Engineer: The surface this nanobody covers is a patch of strands and an adjoining loop on a phage head-tail adapter protein from Bacillaceae.

The target sequence is: MWKNEYKPPRLKSSDLRIPVTFYEYEEKQGPLPGQKEKKILFECLAKIDGIWLKDMERAKQNGTLSEVTVIIRDPIGSYVPTNKHYIEINDDLYPDHYNIKHVQPDVQDRSFINIIGKLAS

The starting nanobody is: QVQLVESGGGLVQPGGSLRLSCVASGFTVSDAIMNWFRQAPGKEREFVAGVFVLGGSAYYADSVKGRFTVSRDDAKNTVYLQMNSLKPEDTGVYYCKRFRTRRGGSLWGQGTQVTVSS

Predicted starting complex, target first:
Amino acid sequence: MWKNEYKPPRLKSSDLRIPVTFYEYEEKQGPLPGQKEKKILFECLAKIDGIWLKDMERAKQNGTLSEVTVIIRDPIGSYVPTNKHYIEINDDLYPDHYNIKHVQPDVQDRSFINIIGKLAS
Amino acid sequence: QVQLVESGGGLVQPGGSLRLSCVASGFTVSDAIMNWFRQAPGKEREFVAGVFVLGGSAYYADSVKGRFTVSRDDAKNTVYLQMNSLKPEDTGVYYCKRFRTRRGGSLWGQGTQVTVSS
């Protein structure tokens, strides 16, 4: 007896439930140097992945407990996330904001992208 | 002082309509993501509808999609929830919520009671 390789369940749009805000800081015009202004770039619903629970040992060793995986539907031409951008997760369980470190397509469904954010100070 | 004050709740028959208002004070409502939540007796608060900052785009829970409409009136600093085709399962206390911003944590209103009873 042989069996097919089981594929993990696909993400669905209904799994994306947490509102997130992508933003950057821009230089503010004016006499005071170094002033910056928050500019909202994109907003959408996301899933916050429980990767930390599955990779707890590696996360502890690398100090990545302050990292999150934010899963969104690929914005395509509406927005291009970069490592200069920040993420605000609008959920009381995630009160901090994050800087984008890495973006990659979802391995199962290329219509989703995975965004790795690291806690910003 | 920042605050949210809901109004417009009441008793209505199934199939009826209500319009809820959430008036914001101490901040500009168009600068934050605004949501409506509801809580039935003995249950946890559940998401109903929300409005994003950019362009005031709306999003909804599946249970209310097509029946409820959220909107924002920036001149009145107010968020609305138009509720149509109301059902008994829509009964509960409806809360307005501002999601966390740079100015601190989430802000909740005190709620307005909606009762749908035949």
């Amino acid at each position: 007896m042989w069996k097919n390789e089981y594929k993990p369940p696909r993400l669905k749009s209904s799994d994306l439930r947490i509102p997130v805000t992508f933003y950057e800081y821009e230089e503010k015009q004016g006499p005071l140097p170094g002033q910056k202004e928050k500019k909202i770039l994109f907003e959408c619903l996301a899933k916050i992945d429980g990767i930390w629970l599955k990779d707890m040992e590696r996360a502890k060793q690398n100090g990545t407990l302050s990292e999150v995986t934010v899963i969104i539907r690929d914005p395509i031409g509406s927005y291009v996330p970069t490592n200069k951008h920040y993420i605000e997760i609008n959920d009381d369980l995630y009160p901090d904001h994050y800087n984008i470190k890495h973006v990659q397509p979802d391995v199962q469904d290329r219509s989703f992208i995975n965004i790795i954010g690291k806690l910003a100070s | 002082q920042v605050q949210l004050v809901e109004s417009g709740g009441g008793l209505v028959q199934p199939g009826g309509s209500l319009r809820l208002s959430c008036v914001a004070s101490g901040f500009t409502v168009s600068d934050a993501i605004m949501n409506w939540f509801r809580q039935a007796p003995g249950k946890e608060r559940e998401f109903v509808a929300g409005v994003f900052v950019l362009g005031g785009s709306a999003y909804y829970a599946d249970s209310v999609k097509g029946r409820f409409t959220v909107s924002r009136d920036d001149a009145k600093n107010t968020v609305y929830l138009q509720m149509n085709s109301l059902k008994p399962e829509d009964t509960g206390v409806y809360y307005c919520k501002r999601f966390r911003t740079r100015r601190g944590g989430s802000l909740w209103g005190q709620g307005t009671q909606v009762t749908v009873s035949s």

How do they meet?

Analyst: Nothing here is measured: structures and effects on binding are all model predictions. Numbering runs sequentially along each chain, with no antibody scheme. The binder's CDR2 lies on the strands, with F52 against target P19, E43, C44 and L45, and Y59 against target L45. Binder V53 and L54 touch target I40 and E43, and their backbones hydrogen-bond to E43. CDR3 covers the loop, where target D92 takes a salt bridge from binder K97 and a hydrogen bond from binder S106.

Engineer: What happens in the first round, with F52L in CDR2?

Analyst: It is a large predicted loss. The phenylalanine rests on target P19, E43, C44 and L45, whereas with leucine the binder cannot be placed reliably. Leucine is still hydrophobic, so the ring's size or flat shape probably matters. The starting sequence remains the working design.

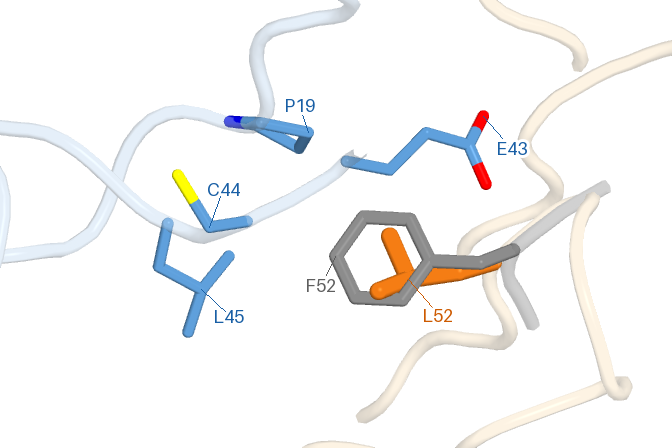
F52L is shown beside target P19, E43, C44 and L45, with the old side chain gray, the new one orange and target residues blue. Dashes in these pictures mark polar contacts in a single prediction; the description keeps to bonds found in a majority of the models.

Engineer: What about T101V, in CDR3?

Analyst: Predicted binding is essentially unchanged. Threonine only grazes target E88, and valine, with a methyl in place of the hydroxyl, finds no lasting contact. There seems little to lose here, and T101 stays.

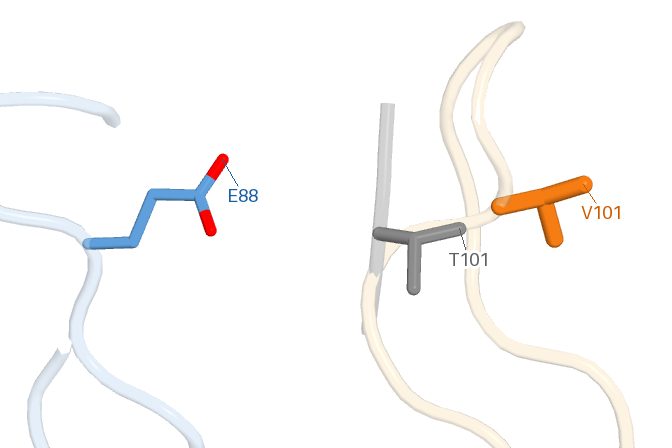
T101V is shown with target E88.

Engineer: And F99P, in the same loop?

Analyst: The calculation has no real preference, so the change is not kept. Phenylalanine touches target P19 and N90. The smaller proline keeps only N90, while binder I33 in CDR1 also comes against that residue. The loss and gain may offset each other.

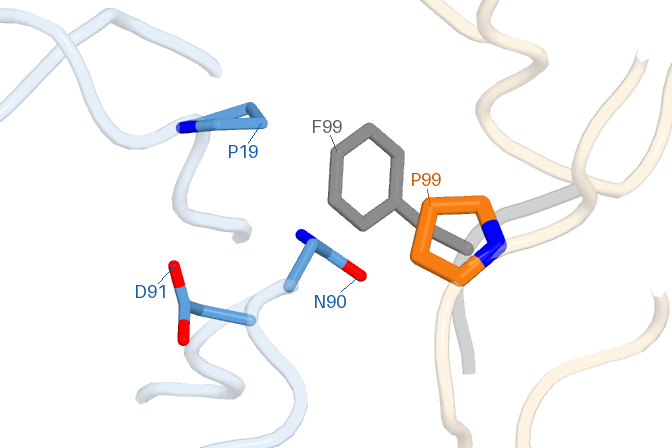
F99P appears with target P19, D91 and N90.

Engineer: How does R102F in CDR3 fare?

Analyst: It comes out about level in the prediction. Arginine brushes target Y25 and E88, while phenylalanine settles against target H97. That ring contact apparently adds too little in this setting, and the working design keeps R102.

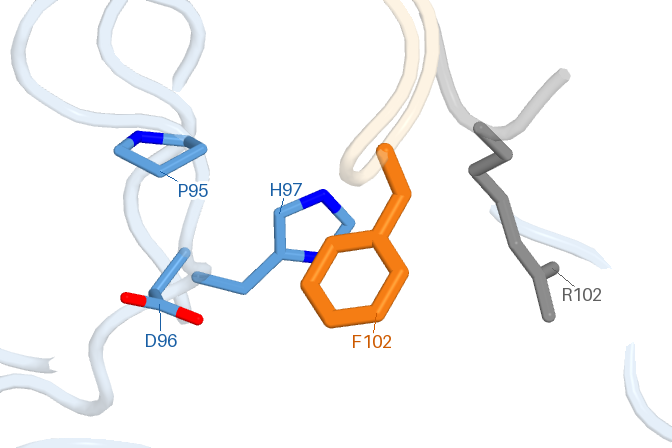
R102F is shown near target P95, D96 and H97, with the old binder laid onto the new pose.

Engineer: Back in CDR2, what does Y59G do?

Analyst: The modelled interface deteriorates sharply. Tyrosine leans on target L45, and with glycine no dependable binding arrangement emerges. Removing the side chain takes away that packing and makes the backbone more flexible, either of which could contribute. Y59 stays.

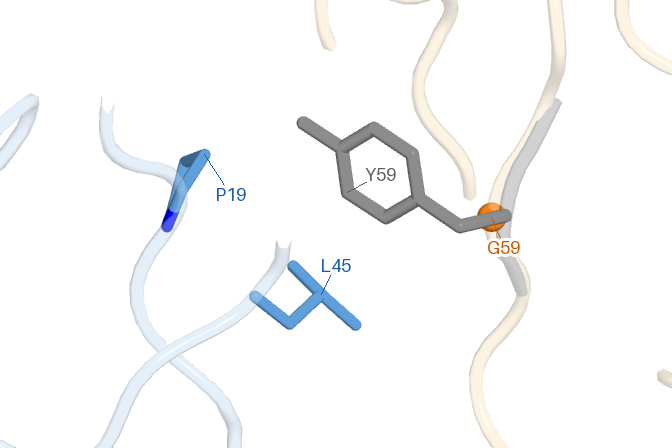
Y59G is laid onto the earlier design's pose, beside target P19 and L45.

Engineer: Suppose the change is F52H.

Analyst: It is strongly disfavored by the calculation and is dropped. Phenylalanine's fit against target P19, E43, C44 and L45 gives way to an uncertain placement of the binder. Histidine is aromatic but smaller and more polar, which suggests that a ring alone is insufficient.

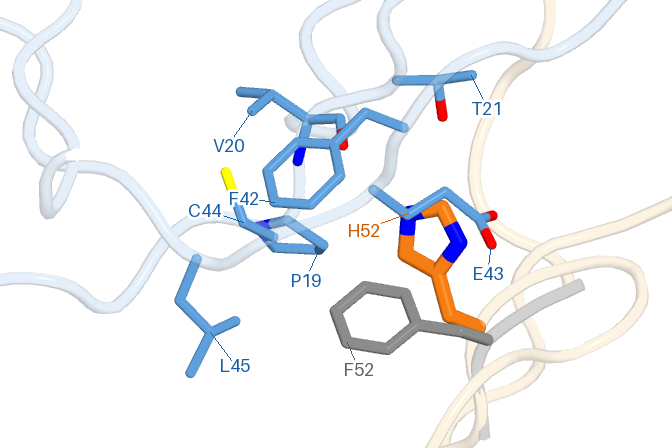
F52H is laid onto the earlier design's pose, among target residues including P19, E43, C44 and L45.

Engineer: And F52D?

Analyst: Predicted binding is greatly reduced, so F52 remains. Again there is no trustworthy pose from which to read new contacts. Aspartate would bring a short, charged side chain to the nonpolar surface of target P19 and L45, near the like charge of E43, which is plausibly a poor match.

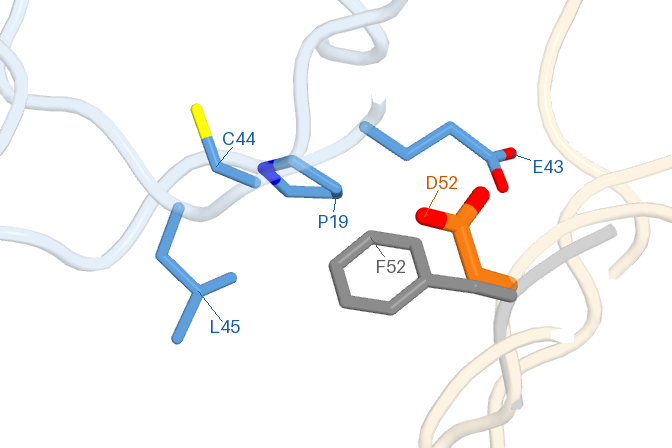
F52D is laid onto the earlier design's pose, with target P19, E43, C44 and L45.

Engineer: What comes of V53A, next door in CDR2?

Analyst: It is expected to reduce affinity. The backbone hydrogen bond to target E43 survives, but alanine loses valine's packing against target I40 and E43. A lone methyl is probably too short to reach, and valine is retained.

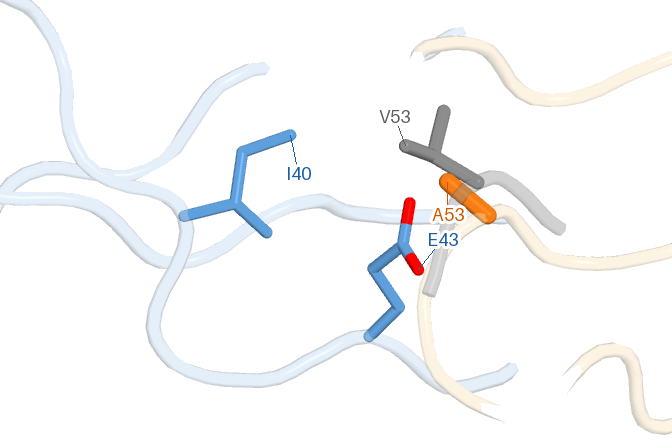
V53A is shown with target I40 and E43.

Engineer: How does the round with Y59E go?

Analyst: It gives a predicted loss, though a smaller one than glycine. Glutamate still touches target L45. Binder I33 even gains contacts with target P19 and N90, and binder R100 with target D91, so the contacts alone don't explain the loss. Tyrosine's ring may simply suit a leucine neighbour better than a charged group does. Y59 is kept.

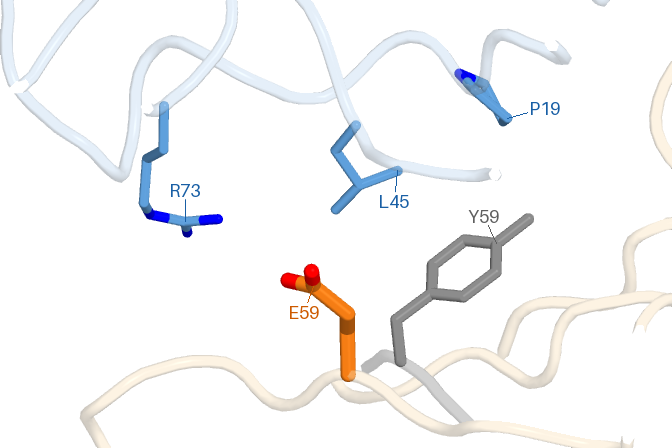
Y59E appears beside target P19, L45 and R73.

Engineer: What about F99L in CDR3?

Analyst: The modelled interface improves, and F99L joins the working design. Leucine preserves phenylalanine's contacts with target P19 and N90. In addition, binder I33 meets target N90, and binder R100 lies against target D91 and D92. Leucine may be compact enough to let its neighbours settle while still reaching P19, which proline does not.

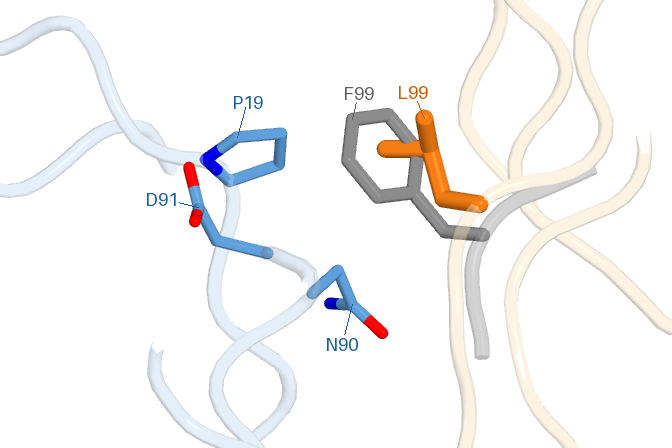
F99L is shown with target P19, N90 and D91.

Engineer: On that background, what does T101R do in CDR3?

Analyst: Expected affinity hardly moves. Threonine's glancing contact with target E88 becomes equally faint contact with target K38, E88 and D96, and binder R100 loses its packing against target D91 and D92. The arginine forms no salt bridge despite the nearby acids, and it is not carried forward.

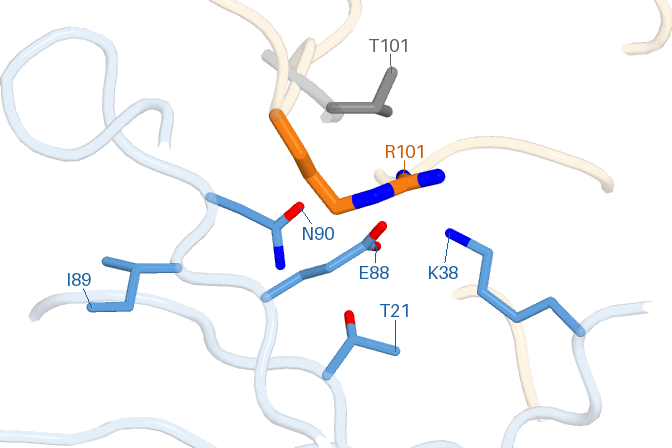
T101R appears among target T21, K38, E88, I89 and N90.

Engineer: And R102F, now with L99 in place?

Analyst: This is a predicted gain, and it enters the working design. Here arginine already has a backbone hydrogen bond to target E88 and touches target H97. Phenylalanine keeps both and adds packing against target E88 and D96. Binder R100 gains a backbone hydrogen bond to target N90, and binder T101 closes against target E88. The same change is neutral in the earlier prediction, and only F99L separates the backgrounds, so leucine probably positions the loop where the ring can be useful.

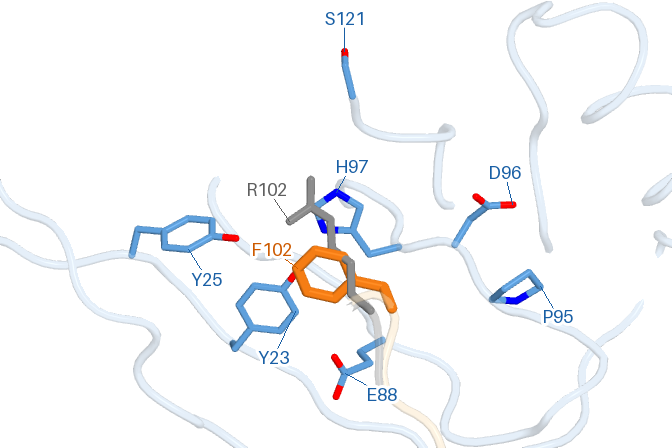
R102F is shown among target residues including Y25, E88, D96 and H97.

Engineer: What does R100K bring to CDR3?

Analyst: The calculation rates it about the same, so R100 stays. Lysine keeps the backbone hydrogen bond to target N90 and the packing against D91 and D92. It trades contact with target P95 for N90 and Y94, and hydrogen-bonds to the Y94 backbone. Either long, positive side chain seems to suit this acidic loop.

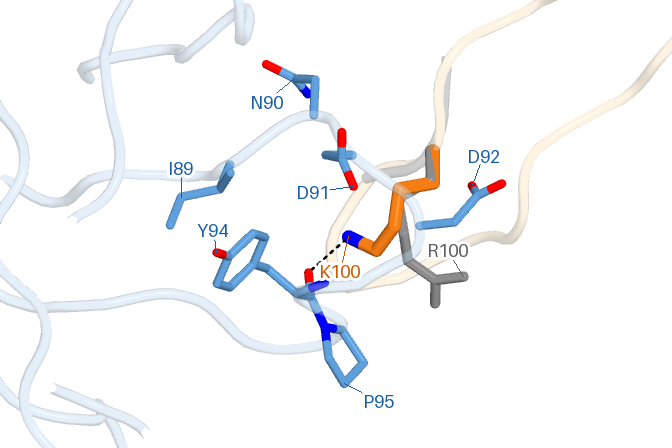
R100K appears with target I89, N90, D91, D92, Y94 and P95.

Engineer: Returning to CDR2, how does V53R fare?

Analyst: Predicted binding is about unchanged. Arginine retains valine's contact with target I40 and the backbone bond to E43. It adds packing against target E43, salt bridges to E43 and E88, and a hydrogen bond to T21. Binder F52 gains target P19, and binder F102 gains target K38 and I40. However, binder L54 parts from target E43, and binder R100 from target D91 and D92. Those losses, with the cost of stripping water from charges, may cancel the gains. Valine stays.

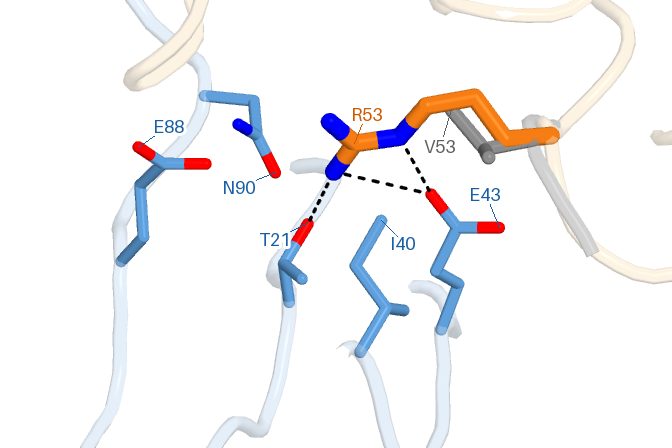
V53R is shown with target T21, I40, E43, E88 and N90.

Engineer: And V53S?

Analyst: That is disfavored by the calculation and set aside. Serine keeps the backbone bond and adds a hydrogen bond to target E43, but loses target I40. Binder I33 gains contact with target E43 as binder L54 loses it. Binder R100 exchanges its packing on target D91 and D92 for a salt bridge to E88 and a hydrogen bond to the I89 backbone. As with alanine, the missing hydrophobic contact with I40 is a likely cost.

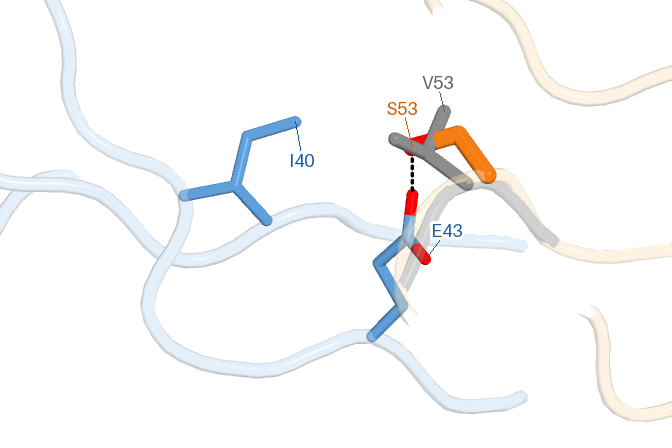
V53S appears beside target I40 and E43.

Engineer: What happens with V53E?

Analyst: It is expected to reduce affinity greatly, and is not kept. Glutamate preserves the contact with target I40 and the backbone bond to E43, and binder F52 gains target P19. But it also presses against target E43, bringing negative charges together. Repulsion is the likely cause, since the long, positive arginine is tolerated here.

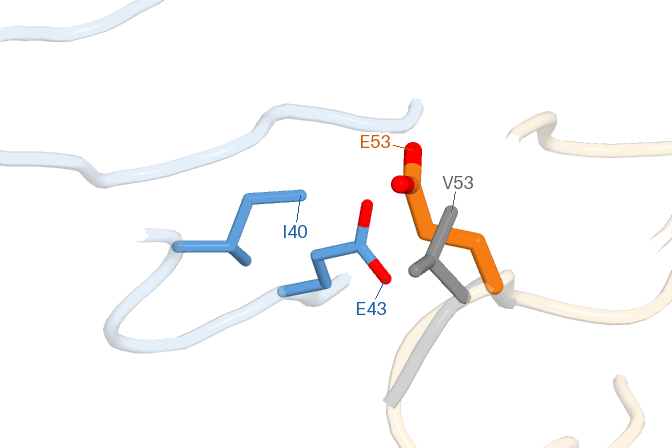
V53E is shown with target I40 and E43.

Engineer: Which design comes out best overall?

Analyst: The one carrying F99L and R102F. Its predicted binding is much improved over the start, and its interface is modelled with confidence.

Its sequence is: QVQLVESGGGLVQPGGSLRLSCVASGFTVSDAIMNWFRQAPGKEREFVAGVFVLGGSAYYADSVKGRFTVSRDDAKNTVYLQMNSLKPEDTGVYYCKRLRTFRGGSLWGQGTQVTVSS

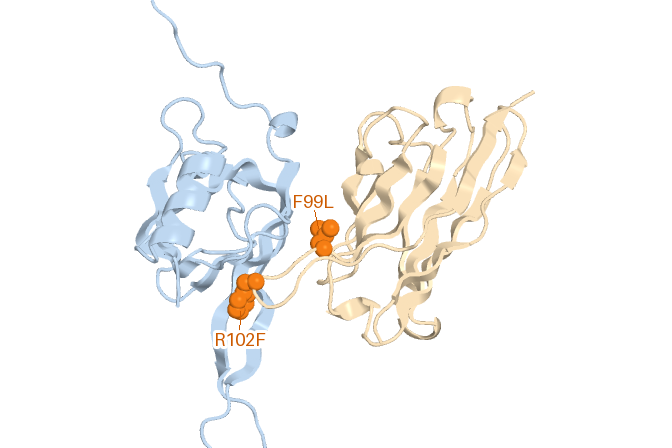
The whole final complex is shown with the target pale blue, the binder pale orange, and the side chains changed by F99L and R102F as orange spheres.

Engineer: So what does this target want from a binder?

Analyst: On the strands, the predictions favor hydrophobic side chains from CDR2: phenylalanine at binder position 52 against target E43, C44 and L45, and tyrosine at 59 against target L45. Binder position 53 needs to reach target I40, as valine and arginine do, without bringing a negative charge to E43.

In CDR3, they favor leucine at 99 against target P19 and N90, together with phenylalanine at 102 against target E88, D96 and H97. Arginine or lysine at binder position 100 suits the acidic loop, while 101 is indifferent to the changes tried. Binder L54, K97 and S106 also hold contacts, but no round tests them.

The calculations argue against smaller or more polar replacements at binder position 52, glycine or glutamate at 59, and short or acidic side chains at 53. Extra contacts alone do not promise a predicted gain, and a change that looks neutral can be worth revisiting once its loop has changed.